An antibody Fv against an actinomycete acyl carrier protein

The starting design was an antibody Fv that sat across a largely helical, acidic face of an acyl carrier protein from Actinomycetes.

Target sequence: MAHMTVDDVRRILVECAGVDDSIDITGDISDRPFDELGYDSLALMESAAQIKQEFGVVVPDDELVEVETPRALIDLVNGLVTEAAAA

Starting design: VH: QVQLVQSGAEVKKPGASVKVSCKASGYIFTVLSLHWVRQAPGQGLEWMGRIRVNDGSTKYAPRLQDRVTMTRDTSTSTVYMELSSLRSEDTAVYYCARLLWGDESGLAVWGQGTTVTVSS VL: DVVMTQSPLSLPVTLGQPASISCKSSQSVTDGNGYTFLNWFQQRPGQSPRRLIYKGSNRASGVPDRFSGSGSGTDFTLKISRVEAEDVGVYYCMQSFQSPKTFGQGTRLEIK

Co-folded model of the target and the binder:
């Protein structure tokens, strides 16, 4: 089962919400707050359908609203993938 | 699928504390929040706060933050809500819930509720 | 805190007739992209609440299609196209956008 990586986070957000050309989002962005990367919680919510499609998990909106970094998103999605597989 | 089973009814005196448990049976997504919501007799719903089982992080409603503590025991998949300095207006049914789940089969719903009665 | 105001608070309805419940928020719970953090819950007598509607208009799994939600920004509506006896209970809107999560006061639906 595929697990989400930081490259997946970057790709999905760019595809779903675009990118601010003045902000460098390359490299290891795992601990950079999304607001410093140019994304708000609503960009994450726009990405949720793609996350469901690629990783097979539904992330509730109230959890996404509290996600602040790519690492937090990765941990949330991969935790759900792992717990769904253990069922 | 996932069930939330709460501890039994409690009768307490003003000034005491109460600790209500909520045990997840089946598997549980520990990275998601478990919420506590209460309902006084004949009244509406009040959100009290939430806890994440994996790291124990909490957020509390400001009205209750001085008196409420939420904890968890990861080995038993159980969360706890403790309310101190009880008053008669704390008489309510206390629910634990995956609040915003119910559209996914078997993931989480509301517990059955725990009646807490505060009387002299 | 975001204040959620429901009307009416009591709603007697004849079986088979439609019902409509309004919910207004003190701040927008819809973003500029149309994402809405508005939920509707149903509490039947003697039962725990259950979610009927999420994201303003999406029915939760197992909810009959006679229930529909609409609205955006600060104004939301729950409609029941044909009220059935099993619909008796209290209905709550709730915003999930900001902490603390807040509910409306509830609307008691009764069969008259």
């Amino acid at each position: 089962m595929a697990h989400m990586t930081v490259d997946d986070v970057r790709r999905i957000l760019v595809e779903c919400a675009g990118v601010d050309d003045s902000i460098d989002i390359t490299g290891d962005i795992s601990d950079r707050p999304f607001d410093e990367l140019g994304y708000d919680s609503l960009a994450l919510m726009e990405s949720a359908a793609q996350i469901k499609q690629e990783f097979g998990v539904v992330v509730p909106d109230d959890e996404l609203v509290e996600v602040e970094t790519p690492r937090a998103l990765i941990d949330l999605v991969n935790g759900l993938v792992t717990e769904a597989a253990a069922a | 699928q996932v069930q939330l089973v709460q501890s039994g009814a409690e009768v307490k005196k003003p000034g005491a504390s109460v600790k209500v448990s909520c045990k997840a049976s089946g598997y549980i997504f520990t990275v998601l929040s478990l919420h506590w919501v209460r309902q006084a007799p004949g009244q509406g719903l009040e959100w009290m706060g939430r806890i994440r089982v994996n790291d124990g992080s909490t957020k509390y409603a400001p009205r209750l933050q001085d008196r409420v503590t939420m904890t968890r025991d990861t080995s038993t998949s159980t969360v706890y809500m403790e309310l101190s300095s009880l008053r008669s207006e704390d008489t309510a049914v206390y629910y634990c819930a995956r609040l915003l789940w119910g559209d996914e089969s078997g993931l989480a719903v509301w517990g059955q509720g725990t009646t807490v009665t505060v009387s002299s | 805190d975001v204040v959620m105001t429901q009307s009416p608070l009591s709603l007697p309805v004849t079986l088979g007739q439609p019902a409509s419940i309004s919910c207004k928020s003190s701040q927008s719970v819809t973003d500029g992209n149309g994402y809405t953090f508005l939920n509707w819950f149903q509490q039947r007598p003697g039962q725990s609440p259950r979610r009927l509607i999420y994201k303003g208009s999406n029915r939760a799994s197992g909810v009959p299609d006679r229930f529909s939600g609409s609205g955006s920004g600060t104004d939301f509506t729950l409609k029941i196209s044909r009220v059935e006896a099993e619909d008796v209970g209290v209905y709550y809107c709730m915003q999930s956008f900001q902490s603390p999560k807040t509910f409306g006061q509830g609307t008691r639906l009764e069969i008259k």

Binder residues carry the prefix H: or L: for the heavy or light chain, target residues have no prefix, and numbering is sequential along each chain. CDR-H1 lay against P60, L76, G79 and L80 and made hydrogen bonds to E63 and E83, while CDR-H2 directed arginines at E63 and E66. CDR-H3 rested on V58, P60 and D62, and CDR-L1 covered M45, D61 and V65.

All structures and effects here are computational: a prediction, not an experiment, decided each outcome. Each variant was built on and compared with the best design so far, called the template.

The first variant changed D to L at position L:31, where the CDR-L1 aspartate had only grazed L42. It was predicted to bind far more tightly and became the template. The leucine settled against S41, L42 and M45. Elsewhere, H:K59 gained a salt bridge to E68 and H:R52 lost one to E66. Covering the nonpolar L42 and M45 with a hydrocarbon side chain, instead of bringing a charge near them, probably accounted for the gain.

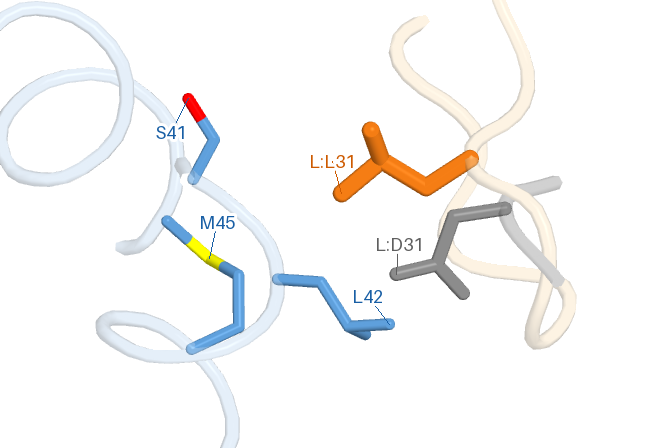
D to L at position L:31 beside S41, L42 and M45, with the old side chain in gray, the new one in orange and target residues in blue. Each close-up shows one of several predicted models, with close polar atoms joined by dashes; some don't hold up in repeat predictions, and the text doesn't count them.

Next came S to G at position H:33. This CDR-H1 serine had held E63 through both its backbone and its hydroxyl. The predicted effect was negative, and the serine stayed. Glycine preserved only the backbone hydrogen bond, suggesting that the hydroxyl mattered, although a more flexible loop may also have contributed.

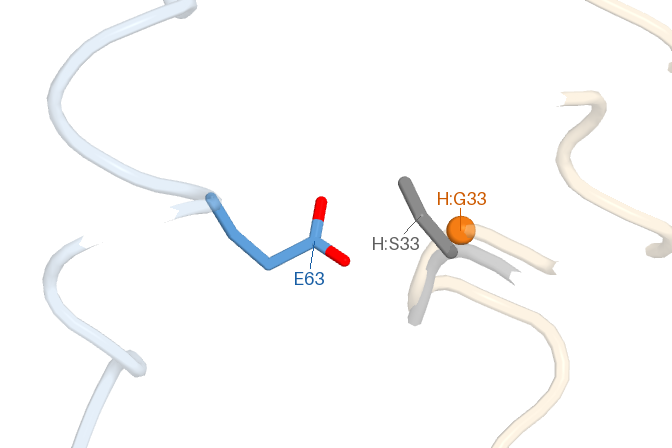
S to G at position H:33, shown with E63.

Two mutations were then combined: E to H at position H:104 and K to G at position L:101. The CDR-H3 glutamate had lain near the like-charged D61, and the CDR-L3 lysine had formed a salt bridge with E66. This variant scored below the template and was set aside. Histidine contacted V58 and made a backbone hydrogen bond with D61, but glycine offered E66 nothing, and the links from L:S99 to E66 and H:K59 to E68 also vanished. These losses may have outweighed any relief of repulsion.

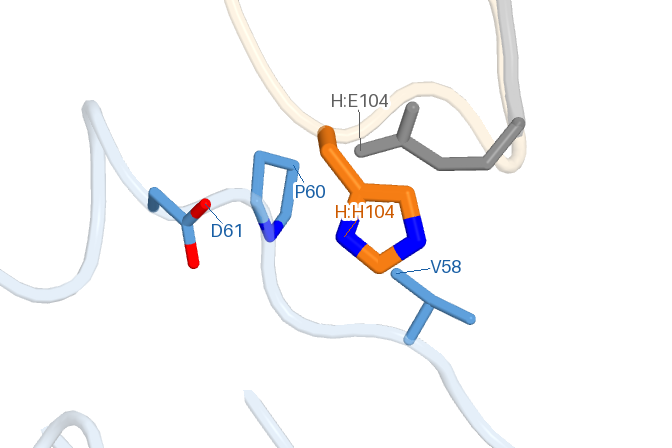
E to H at position H:104 near V58, P60 and D61, with the old binder laid onto the new pose.

In CDR-H1, V to Q at position H:31 replaced a valine that lay against G79 and L80 and bonded to E83 through its backbone. The variant was predicted to bind far more weakly, so valine was retained. Glutamine still reached G79 and L80, but the backbone bond was gone. A longer, polar side chain probably fitted poorly on this nonpolar stretch of helix and disturbed the loop.

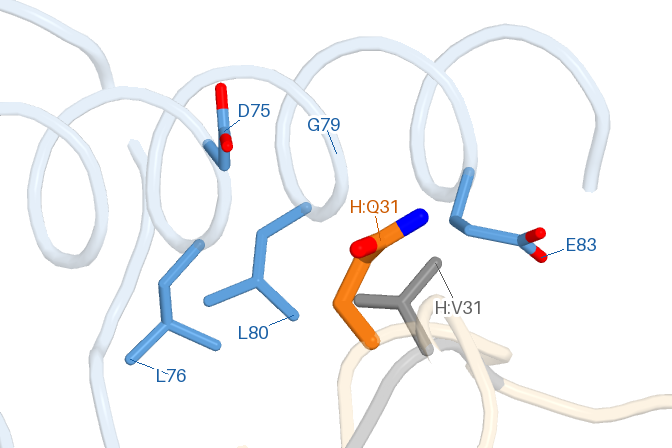
V to Q at position H:31, with D75, L76, G79, L80 and E83.

A CDR-L1 variant paired L to E at position L:31 with F to Y at position L:37. The leucine had covered S41, L42 and M45, and the phenylalanine had touched D61, D62 and V65. The result was a poorer predicted binder, and neither mutation was kept. Glutamate made a hydrogen bond to S41 but gave up the nonpolar packing, while tyrosine retained only V65. This agreed with a preference for hydrocarbon over acid at L:31, though the tyrosine may have shared the cost.

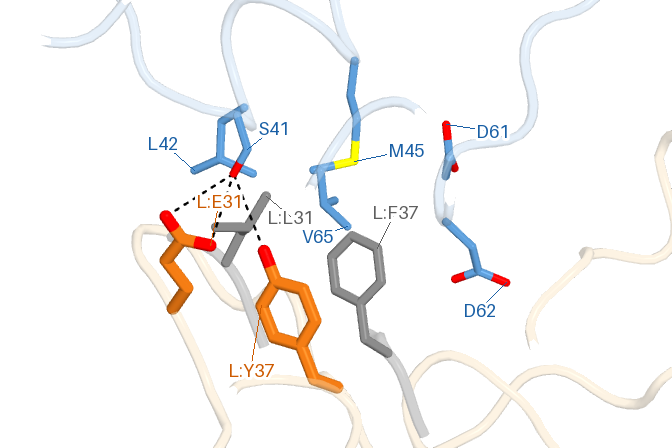
L to E at position L:31 and F to Y at position L:37, among S41, L42, M45, D61, D62 and V65.

Another variant carried R to W at position H:52 and K to Y at position L:101. The arginine had paired with E63 and leaned on L76, and the lysine had paired with E66. It was predicted to bind worse, leaving the template unchanged. Each aromatic residue made a hydrogen bond to its predecessor's acidic partner, and tryptophan also lay against E66. Neutral donors seemed to be inadequate substitutes for positive charges here, although the two mutations were not separated.

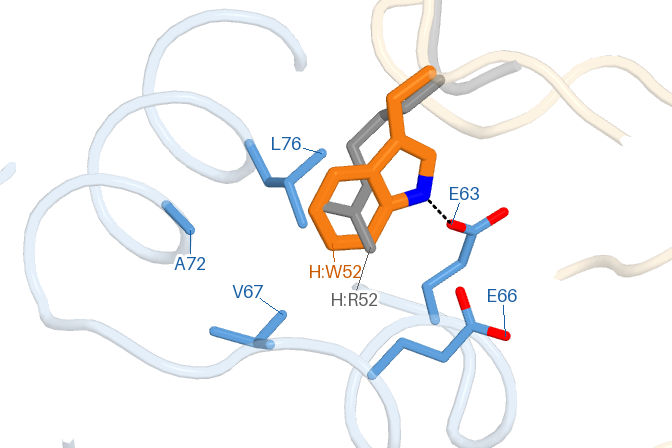
R to W at position H:52, with E63, E66, V67, A72 and L76.

CDR-H1 then received I to Y at position H:28 and L to Y at position H:32. The isoleucine had made no lasting contact, whereas the leucine had nestled among P60, E63 and L80. The predicted effect was strongly negative, and both were dropped. H:Y28 reached E83, but H:Y32 kept only P60. The ring may have been unable to fit where leucine had, though its share of the loss was not isolated.

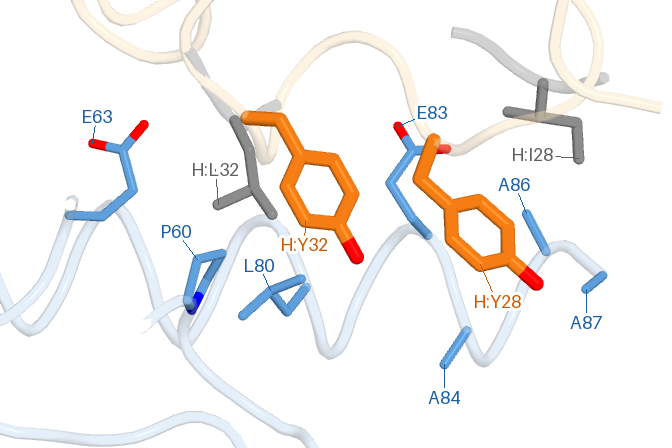
I to Y at position H:28 and L to Y at position H:32, with target residues including P60, E63, L80 and E83.

The following variant combined W to S at position H:101 with Y to I at position L:35. The tryptophan had rested on P60 and the tyrosine on M45. Together they were predicted to bind better, and both entered the template. Serine made backbone and side-chain hydrogen bonds to D62, while isoleucine maintained the contact with M45. A small hydrogen-bond donor plausibly suited the aspartate better than a bulky ring, but either mutation could have supplied the gain.

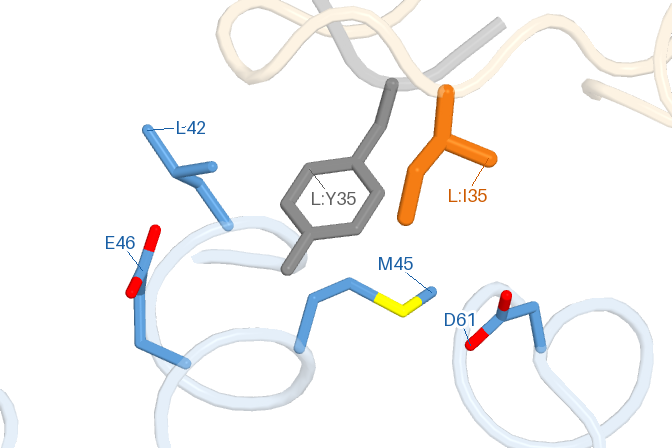
Y to I at position L:35, with L42, M45, E46 and D61.

On this template, R to K at position H:50 was tried with S to F at position H:101. The arginine had formed a salt bridge with E66, and the serine had bonded to D62. The pair scored below the template and was not carried forward. Lysine preserved the salt bridge, whereas phenylalanine merely brushed P60 and D62. Losing the hydrogen bonds was a likely cause, in keeping with the comparison between tryptophan and serine.

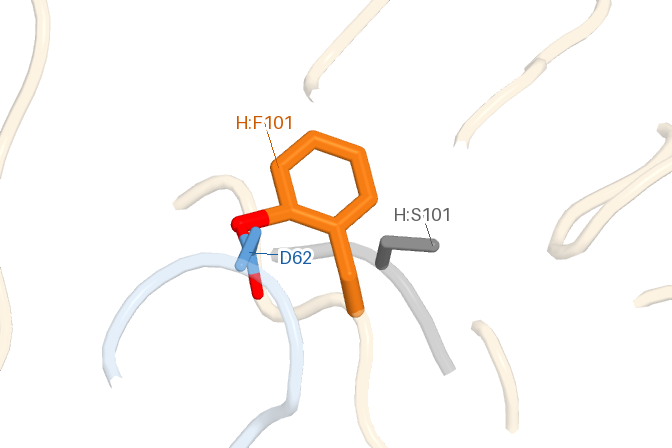
S to F at position H:101, beside D62.

The next mutations were L to Y at position H:100 and S to K at position L:99. The leucine had lightly touched P60, D62 and E63, and the serine had donated a hydrogen bond to E66. Binding was predicted to be weaker, so the template stood. Tyrosine pressed against P60 and D62, but H:S101 lost a hydrogen bond to D62, and the lysine scarcely reached E66. Added packing and a new salt bridge from H:E104 to K52 apparently did not repay the lost bonds.

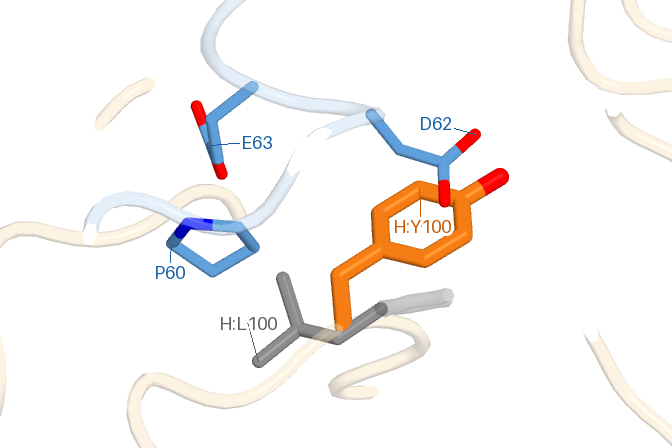
L to Y at position H:100, with P60, D62 and E63.

N to S at position H:54 was then joined with F to L at position L:97. The CDR-H2 asparagine had bonded to the backbone of D75, and the CDR-L3 phenylalanine had lain against V65. This variant was a better predicted binder and became the template. Serine fitted against D75 and L76, while leucine only skimmed V65. In addition, H:R52 gained a hydrogen bond to the backbone of E66, and L:F37 reached M45. The smaller side chains may have let their neighbours seat more closely.

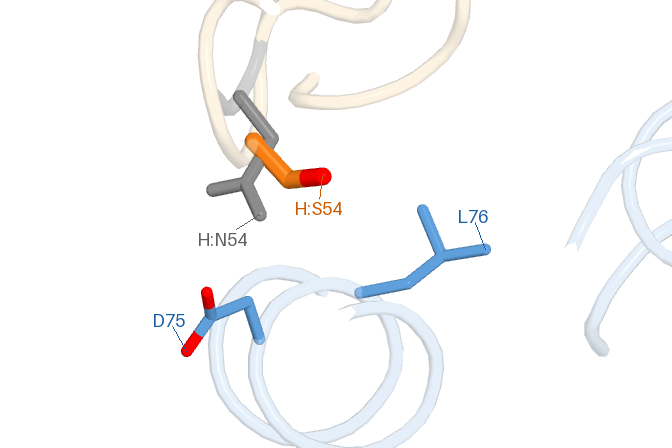
N to S at position H:54, beside D75 and L76.

A further variant took S to G at position H:33 and S to N at position H:54. The first serine had bonded to E63, and the second had touched D75 and L76. Its predicted effect was negative, and both serines remained. Glycine again lacked the side-chain bond to E63, asparagine hardly met D75, and H:R52 lost its bond to the E66 backbone. Since the glycine had been unfavourable alone, the asparagine's contribution remained uncertain.

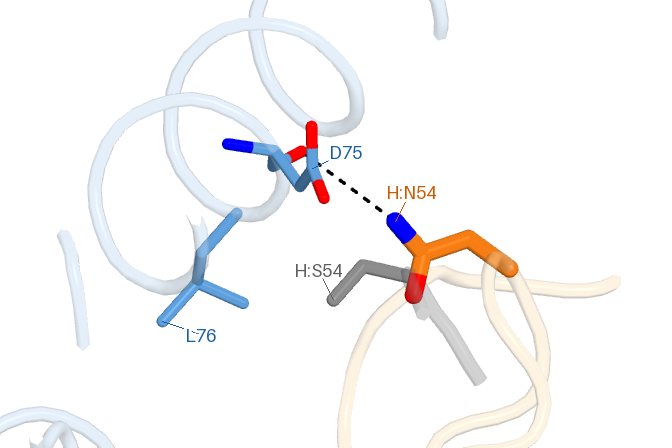
S to N at position H:54, beside D75 and L76.

D to R at position H:55 came with K to N at position L:101. The aspartate had sat near the like-charged D75, and the lysine had paired with E66. The variant was predicted to bind worse and was discarded. Arginine formed a salt bridge with D75 but also lay against the positive R71, while asparagine made no stable contact. One repulsion had probably been traded for another, on top of losing a salt bridge to E66.

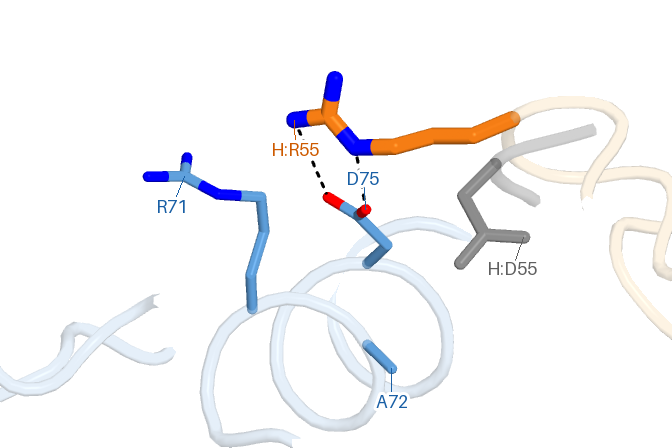
D to R at position H:55, with R71, A72 and D75.

Another pairing was F to K at position H:29 and K to V at position L:101. In this template the phenylalanine had only grazed E83, while the lysine had held E66. The variant scored far below the template, which was retained. H:K29 lay against E83 without forming a salt bridge, and L:V101 lost touch with the target. H:V31 also lost its backbone bond to E83, and H:L32 left L80. A disturbed CDR-H1 may have compounded the loss of the light-chain salt bridge, even though H:R52 gained one to E66.

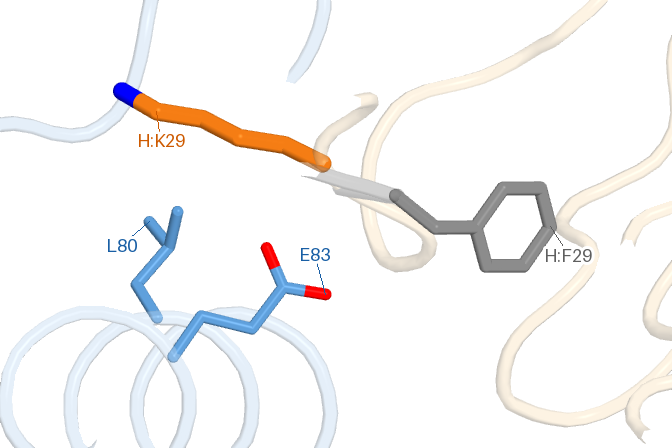
F to K at position H:29, with L80 and E83.

L to R at position H:32 was combined with N to I at position L:33. The leucine had contacted P60, E63 and L80, and the asparagine had touched L42. This was a far poorer predicted binder, and neither mutation was adopted. Arginine made only glancing contact with E63, L80 and E83, and isoleucine found no steady partner. Hydrogen bonds from H:T30 and H:V31 to E83 disappeared, as did the salt bridge from H:R52 to E63. As with tyrosine, the likely explanation was that this site suited a compact nonpolar residue, despite the surrounding acids.

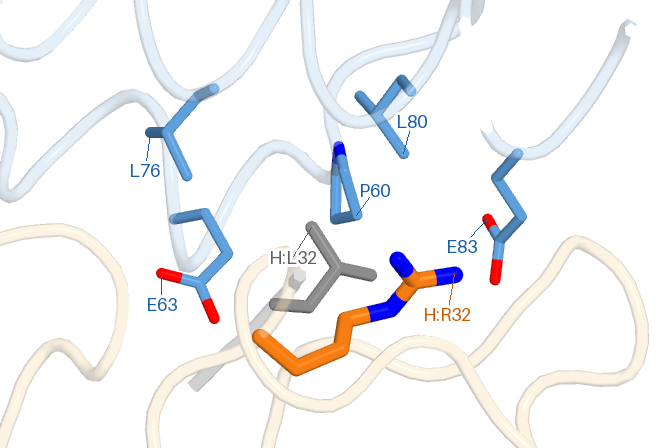
L to R at position H:32, among P60, E63, L76, L80 and E83.

The best design overall carried D to L at position L:31, Y to I at position L:35, F to L at position L:97, N to S at position H:54 and W to S at position H:101. It was predicted to bind far more tightly than the start, and its interface was modelled with confidence.

Final design: VH: QVQLVQSGAEVKKPGASVKVSCKASGYIFTVLSLHWVRQAPGQGLEWMGRIRVSDGSTKYAPRLQDRVTMTRDTSTSTVYMELSSLRSEDTAVYYCARLLSGDESGLAVWGQGTTVTVSS VL: DVVMTQSPLSLPVTLGQPASISCKSSQSVTLGNGITFLNWFQQRPGQSPRRLIYKGSNRASGVPDRFSGSGSGTDFTLKISRVEAEDVGVYYCMQSLQSPKTFGQGTRLEIK

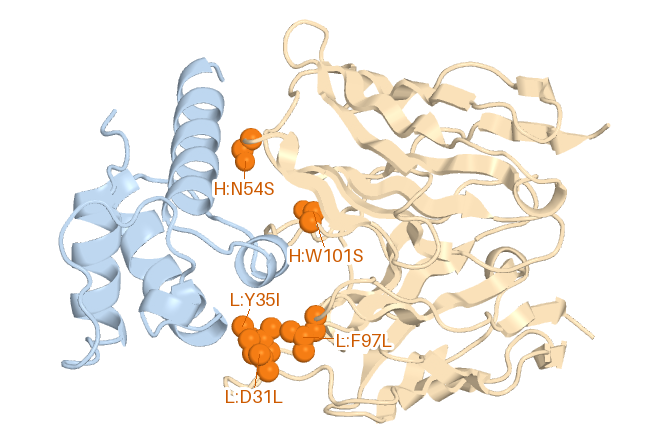
The whole final complex, with the target in pale blue, the binder in pale orange and side chains that differ from the start as orange spheres.

The predictions favoured a binder that covered the target's nonpolar patches with aliphatic side chains and met its acids with positive charges and hydrogen-bond donors. Single mutations gave the clearest support to leucine at L:31 over L42 and M45, valine at H:31 against G79 and L80, and serine at H:33 beside E63. Paired mutations pointed less directly to leucine at H:32, arginine at H:52 for E63, and lysine at L:101 for E66. They also favoured small residues at H:54 and H:101, although the bonds from H:S101 to D62 were not evident in the final model. H:T30, H:R50, H:K59 and L:K55 supplied further links to E83, E66, E68 and D61, respectively.

The changes to avoid, according to the predictions, were an acid at L:31, a long polar residue at H:31, glycine at H:33, a bulky or charged residue at H:32 and aromatic rings at H:100 or H:101. Every variant lacking the lysine at L:101 was also predicted to bind worse, though each carried a second mutation. New contacts seldom seemed to compensate for breaking established hydrogen bonds and salt bridges.